Antibody Fv design against enamine deaminase RidA

The surface that the binder covers on RidA, an enamine deaminase from Pseudomonadota, consists mainly of two helical stretches and their neighbouring loops. It is rich in glutamate, with an arginine and some small nonpolar patches among the acidic side chains.

Target sequence: MKKEVVHTSKAAVTGAPLSQAIKLGNLVFCSGCSPRDPKQGNKVVEGGFREQCTQAMENLKAVLEAAGSGFPHCLKATCYIVNIDENLPILNEIWVTYFGKDLPARTALGVLKLRENYMLEVEATAYVP

Starting Fv: VH: QVQLQESGPGLVKPSETLSLTCTVSGGSMDRYAWSWIRQPPGKGLEWIGYIIDSIYTKYNPSLKSRVTISVDTSKKQFSLKLSSVTAADTAVYYCARINVLITEPQSEIWGQGTMVTVSS VL: QSALTQPASVSGSPGQSITISCTGTSSDARFAYNVSWYQQHPGKAPKFMIYDVKPRPSGVSNRFSGSKSGNTASLTISGLQAEDEADYYCSSRDSKSPLAFGGGTKLTVL

A model of the two together, with the target as the first chain:
């Protein structure tokens, strides 16, 4: 089997040495999605955690869709969160709304710092139905 | 057109459980926070709690030990139970649909409210 | 305690502009990003007027505008009219406190 690179301009592009996702067979491995807005020059969105989390989820949505997948097909997600005690409740509201009844396996952990002023990153592993 | 209507007893005895139902007509129950808010006579609004997609609940900490919010998607209803009521729980009770996602235009929808009196 | 402080009352004359403030605690840097405003006439349910600081729901007059500065959000009503006399509440879902309403501001139109 040979890996396939997934790319879309509908998700943020950072210039970092990474692919937005890699496909192998029907499996999709997404890079950590950041709170950068592809419609605003790939700058970090203005606002607090709700704005950043929403943009990160929209970036993940775009990458999954470009791979032929979607939120119902996510198997595992990992959330890296600055100030997790304050921000996890906000993540959970948004999370349930994007996934609904199709919740993936999830790890959510607090980190001291992410790049720039990121308050979170979200990565996922999914399948193509 | 989505509409919300509260129903339930207008009079509850102290120490009993206040039980209200909100019936949703029109629209889907998915992707919203289905909320309860109350307003004691002559006082301000107080958020009670909400439920998202029958899965995630959040309650006002001052009421958390006494509150249960639940959803019946087949009947398009969500409910409030508030246990061990006192006169301080006398209020107009509102149900509301609140948008969760900020990527959509907000269109909060409130019921008309129902007065519940706790009388000893 | 409510994390949101509003003045108890404000007043103005027809045609004037008035502003109602909603202040979060100084330690709640997220507060001012997700402030909503509600108008409530006596005996009626609250009406959703402003969300996320500035946008107006469909059907709300452009005489109502929102702004923020630091941890304070503001509702400004221009061209004040008699029907604007009501109670006004702010709320924020992203404060460090649970979602709460401000204490309310009674607007009197003289």
């Amino acid at each position: 089997m040979k890996k396939e690179v997934v790319h879309t301009s509908k998700a943020a592009v950072t210039g970092a040495p990474l692919s937005q996702a890699i496909k192998l067979g029907n499996l999709v491995f997404c890079s950590g999605c950041s709170p950068r807005d592809p419609k605003q020059g790939n700058k970090v969105v203005e606002g607090g955690f709700r704005e950043q989390c929403t943009q990160a989820m929209e970036n993940l949505k775009a990458v999954l869709e470009a791979a032929g997948s979607g939120f119902p097909h996510c198997l595992k997600a990992t959330c890296y969160i600055v100030n997790i005690d304050e921000n996890l409740p906000i993540l959970n509201e948004i999370w349930v709304t994007y996934f609904g009844k199709d919740l993936p396996a999830r790890t959510a952990l607090g980190v001291l710092k992410l790049r720039e002023n990121y308050m979170l990153e979200v990565e996922a592993t999914a399948y193509v139905p | 057109q989505v509409q919300l209507q509260e129903s339930g007893p207008g009079l509850v005895k102290p120490s009993e459980t206040l039980s209200l139902t909100c019936t949703v007509s029109g629209g889907s129950m998915d992707r919203y926070a289905w909320s309860w808010i109350r307003q004691p006579p002559g006082k301000g609004l107080e958020w009670i709690g909400y439920i998202i997609d029958s899965i995630y609940t959040k309650y006002n900490p001052s009421l958390k030990s006494r509150v249960t919010i639940s959803v019946d998607t087949s009947k398009k209803q969500f409910s409030l139970k508030l246990s061990s009521v006192t006169a301080a729980d006398t209020a107009v009770y509102y149900c509301a649909r609140i948008n969760v996602l900020i990527t959509e235009p907000q269109s909060e929808i409130w019921g008309q409210g129902t007065m519940v009196t706790v009388s000893s | 305690q409510s994390a949101l402080t509003q003045p108890a009352s404000v007043s103005g004359s027809p045609g004037q502009s008035i502003t109602i403030s909603c202040t979060g605690t100084s330690s709640d840097a997220r507060f001012a990003y997700n402030v909503s405003w509600y108008q409530q006439h006596p005996g009626k349910a609250p009406k959703f007027m402003i969300y996320d600081v500035k946008p107006r729901p469909s059907g709300v007059s452009n005489r109502f505008s929102g702004s923020k500065s630091g941890n304070t959000a503001s509702l400004t009503i221009s061209g004040l009219q008699a029907e604007d006399e009501a109670d006004y509440y702010c709320s924020s879902r992203d404060s460090k406190s649970p979602l709460a309403f401000g204490g309310g501001t009674k607007l009197t139109v003289l």

Residues are numbered sequentially along each chain, not by an antibody scheme. All structures are computed, and each edit's effect is inferred from how a structure prediction rates the interface, not measured.

At the start, CDR-H2 lies against target Asn92, Glu93 and Val96, while CDR-H3 reaches from target Thr97 across to Arg50, Glu51 and Thr54. VL meets target Gly47, Arg50, Glu51, Glu86 and Ile90. Each candidate is made from the best design so far, called the reference, and compared with it.

VH Lys58Arg, in CDR-H2, is predicted to be helpful. The lysine only grazes target Glu93, whereas the arginine forms a salt bridge with it and rests against target Pro89. Its longer reach and broad guanidinium group probably let it engage both. The edit enters the reference.

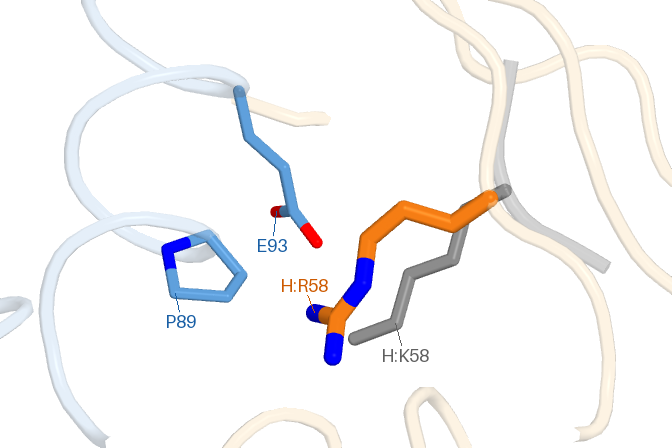
VH Lys58Arg beside target Pro89 and Glu93, with the old side chain gray, the new one orange and target residues blue. Throughout, dashed lines are the polar contacts of just the one model drawn; a bond that most other predictions lack is treated as absent in the text.

With VH Asp53Asn, also in CDR-H2, the modelled interface improves. The aspartate simply lies against target Val96, but the asparagine hydrogen-bonds to that residue's backbone. An amide can donate a hydrogen bond to a carbonyl and a carboxylate cannot, which likely explains the gain. VL Lys96 also settles against target Glu86. This edit is carried forward.

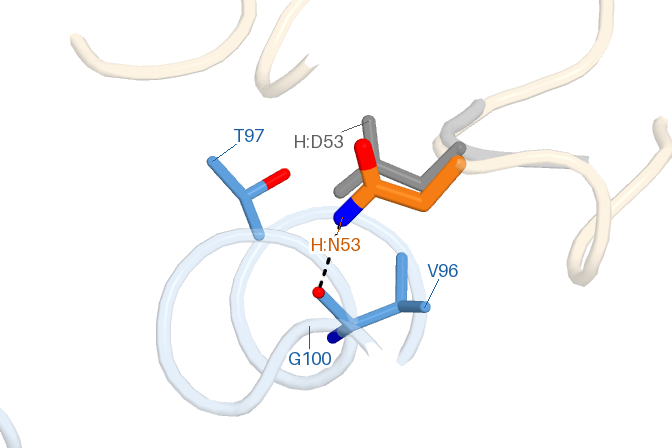
VH Asp53Asn with target Val96, Thr97 and Gly100.

VH Tyr50Leu comes out behind in the prediction. This CDR-H2 tyrosine touches target Glu93 and hydrogen-bonds to it, while leucine, shorter and without a hydroxyl, makes no lasting contact with the target. A new contact between VH Val100 and target Ile94 apparently does not compensate, and the tyrosine stays.

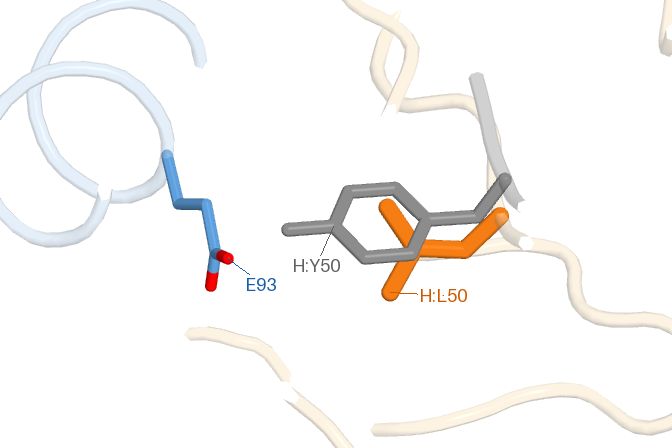
VH Tyr50Leu next to target Glu93.

VH Tyr56Asp makes the modelled interaction much weaker. The tyrosine extends from CDR-H2 across target Asn92, Glu93 and Val96 and hydrogen-bonds to the backbone of Pro89. Aspartate gives up all of this and puts a negative charge near Glu93, although VH Arg58 picks up a bond to the Pro89 backbone. Lost coverage and repulsion probably both contribute. The edit is dropped.

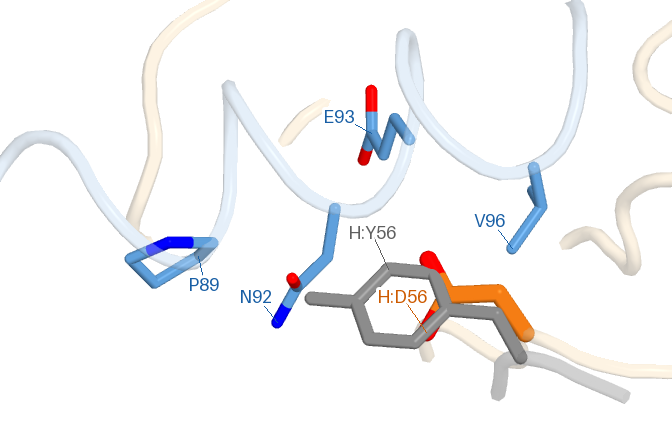
VH Tyr56Asp among target Pro89, Asn92, Glu93 and Val96.

VH Thr103Met, in CDR-H3, is inferior by the score. Threonine only brushes target Thr54 and Glu58, and methionine makes fuller contact with Thr54. Other contacts come and go, with losses including VH Ile55 against target Val96 and the hydrogen bond from the VL Arg93 backbone to target Arg50. The larger side chain may shift how the Fv sits, and the reference keeps threonine.

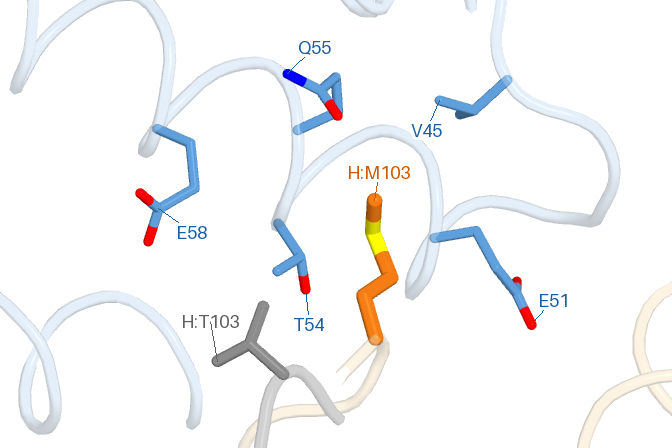
VH Thr103Met with nearby target residues, including Thr54 and Glu58.

With VL Asn34Asp, in CDR-L1, the modelled interface deteriorates. In the reference, the asparagine leans on target Arg50. Aspartate gains a salt bridge to that arginine but also sits close to target Glu51, where repulsion plausibly outweighs the new attraction. The neutral amide is retained.

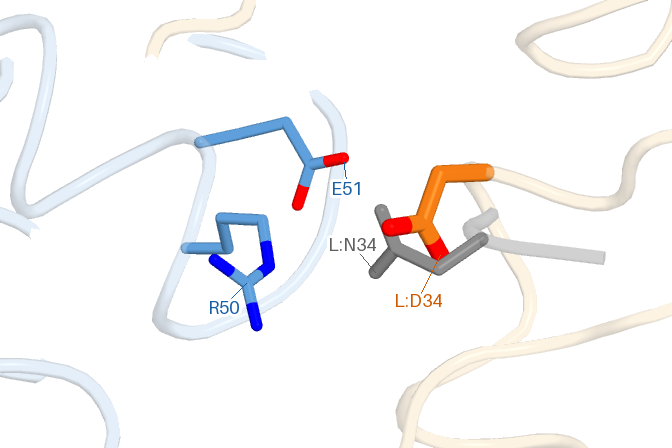
VL Asn34Asp near target Arg50 and Glu51.

VL Lys96Arg, in CDR-L3, is predicted to be harmless, though it brings no gain. Lysine lies against target Glu86 and forms a salt bridge, while arginine scarcely reaches it. The even result suggests that this ion pair contributes little. Lysine remains in the reference.

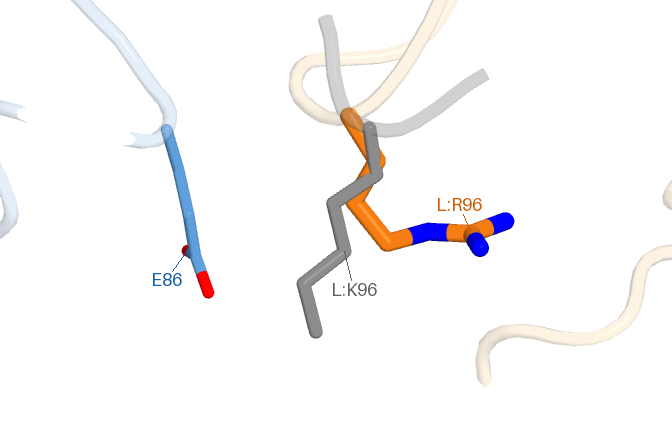
VL Lys96Arg beside target Glu86.

VH Ile102His is predicted to be harmful. The CDR-H3 isoleucine fits against target Arg50, Glu51 and Thr54. Histidine keeps the latter two but loses Arg50, and the VL Arg93 backbone bond to Arg50 disappears too. A branched aliphatic group seems to suit the carbon portions of these side chains better than a flat polar ring does. Isoleucine is kept.

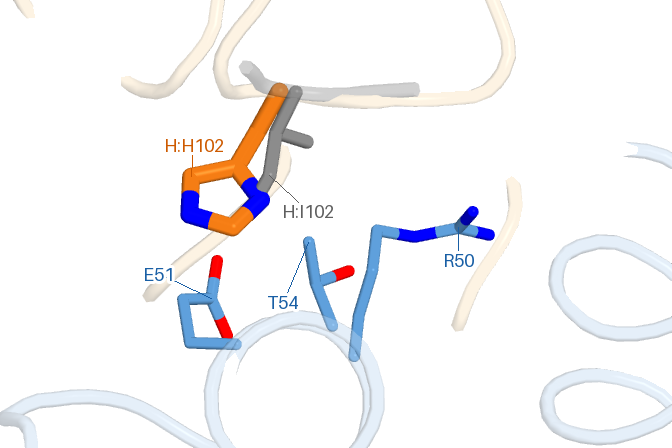
VH Ile102His with target Arg50, Glu51 and Thr54.

VH Tyr56Lys comes out far behind in the prediction and is discarded. Lysine still touches target Asn92, Glu93 and Val96, but the hydrogen bond to the Pro89 backbone is gone, as is the contact of VH Arg58 with Pro89. Since a positive charge fares poorly just as a negative one does, the likely common cause is loss of the tyrosine's ring and hydroxyl.

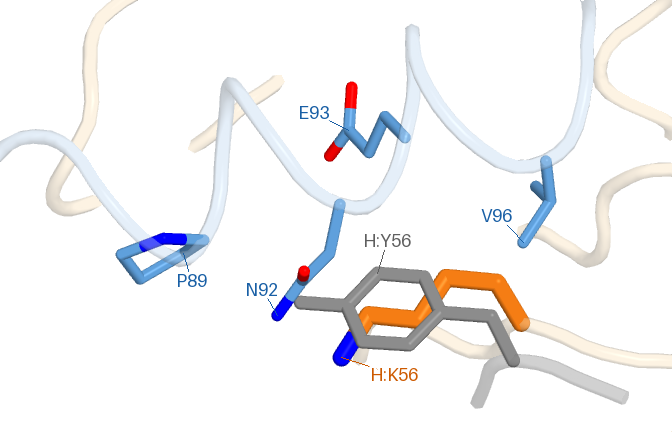
VH Tyr56Lys among target Pro89, Asn92, Glu93 and Val96.

With VL Tyr33Asp, the modelled interaction gets weaker. This CDR-L1 tyrosine covers target Gly47, where the lack of a side chain lets a ring approach the backbone. Aspartate holds no consistent contact, and CDR-H3 trades some contacts for others. Uncovering the glycine is a plausible cause, and the reference is unchanged.

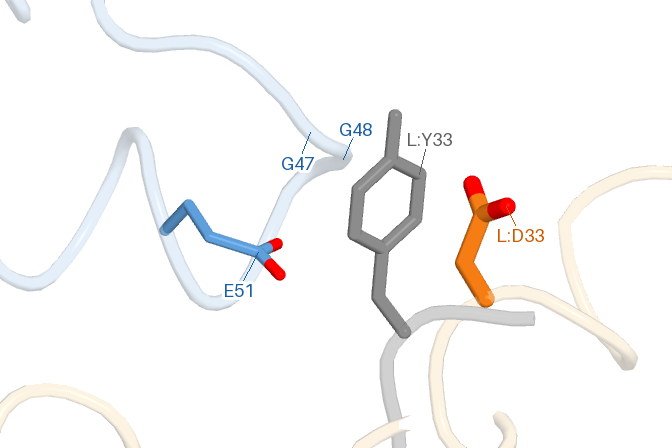
VL Tyr33Asp near target Gly47, Gly48 and Glu51.

VH Asn53Ala is inferior to the reference by the score. Alanine touches target Gly100 but cannot make the side-chain hydrogen bond to the Val96 backbone, and VH Ile55 also loses contact with Val96. Asparagine thus leads both aspartate and alanine, which suggests that its hydrogen bond matters beyond the mere removal of a negative charge. It stays.

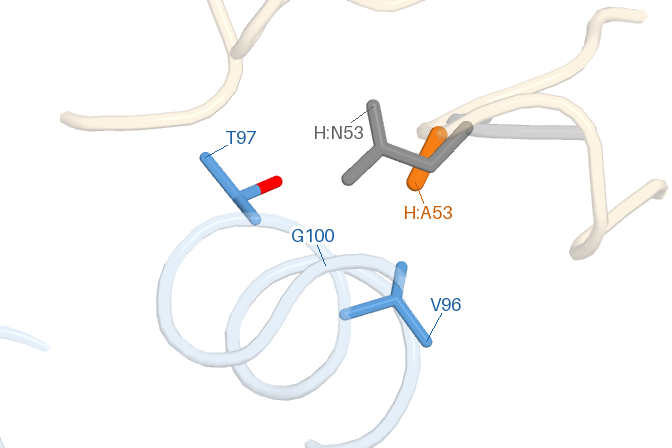
VH Asn53Ala with target Val96, Thr97 and Gly100.

VL Pro98Gly, in CDR-L3, comes out ahead in the prediction. Neither residue has a persistent contact with the target, so direct contacts do not explain the result. Elsewhere, VH Arg58 closes against target Glu93 and VL Arg30 against target Gly48, while VL Asp94 comes near the like-charged target Glu51. Glycine's backbone freedom may let the loops settle differently. This candidate becomes the reference.

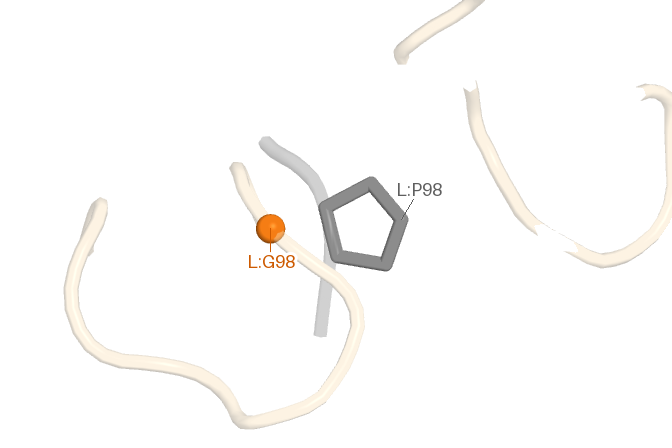
VL Pro98Gly, with no target residue close enough to be drawn.

With VH Tyr56Arg, the modelled interface deteriorates sharply. Arginine keeps contact with target Asn92 and Val96 but loses Glu93 and the bond to the Pro89 backbone, and VH Arg58 again leaves Pro89. Even a large side chain with a planar, hydrogen-donating tip seems unable to reproduce the tyrosine's geometry. The edit is not kept.

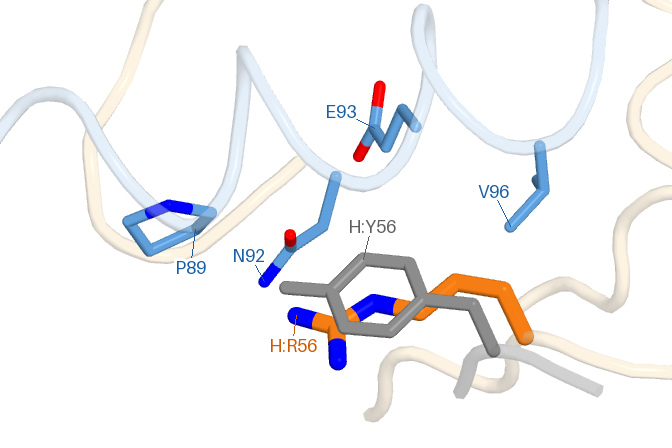
VH Tyr56Arg among target Pro89, Asn92, Glu93 and Val96.

VL Arg30Asp, in CDR-L1, comes out about level in the prediction. Arginine lies along target Gly47, Gly48 and Met119, whereas aspartate keeps Gly48 and hydrogen-bonds to the backbone of target Phe49. The new bond may offset the lost coverage. The reference retains arginine.

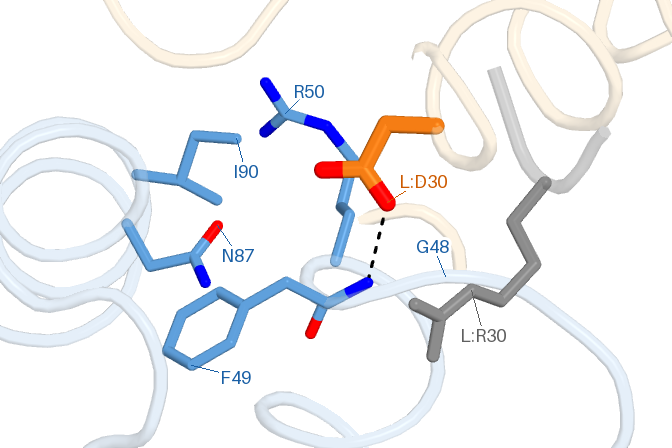
VL Arg30Asp near target Gly48, Phe49 and Arg50, with the old binder laid onto the new pose.

The best design overall combines VH Lys58Arg, VH Asp53Asn and VL Pro98Gly. It is far superior to the start by the score, and its interface is predicted with confidence.

Final Fv: VH: QVQLQESGPGLVKPSETLSLTCTVSGGSMDRYAWSWIRQPPGKGLEWIGYIINSIYTRYNPSLKSRVTISVDTSKKQFSLKLSSVTAADTAVYYCARINVLITEPQSEIWGQGTMVTVSS VL: QSALTQPASVSGSPGQSITISCTGTSSDARFAYNVSWYQQHPGKAPKFMIYDVKPRPSGVSNRFSGSKSGNTASLTISGLQAEDEADYYCSSRDSKSGLAFGGGTKLTVL

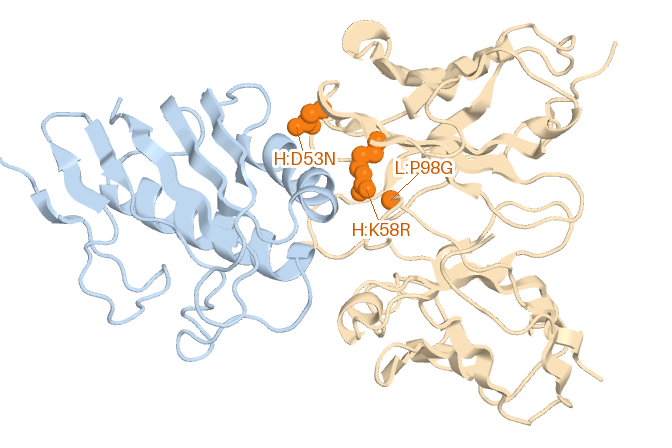
The whole final complex, with the target pale blue, the binder pale orange and side chains that differ from the start as orange spheres.

For this target, the predictions favor a CDR-H2 fitted closely to the helix from Pro89 to Val96. VH position 56 is the most sensitive of those tested and calls for tyrosine, with its broad ring and backbone-binding hydroxyl. Around it, the preferred residues are VH Tyr50 and Arg58 to engage target Glu93, and VH Asn53 to bond to the Val96 backbone. Across target Gly47 to Thr54, the predictions favor aliphatic VH Ile102, small VH Thr103, aromatic VL Tyr33 and neutral VL Asn34. Glycine at VL 98 appears to help indirectly, while VL 30 and 96 tolerate the edits tried. The predictions argue against charged replacements for VH Tyr56, removing the hydrogen-bonding groups at VH 50 and 53, a polar ring at VH 102, extra bulk at VH 103, and aspartate at VL 33 or 34, even where it gains a salt bridge.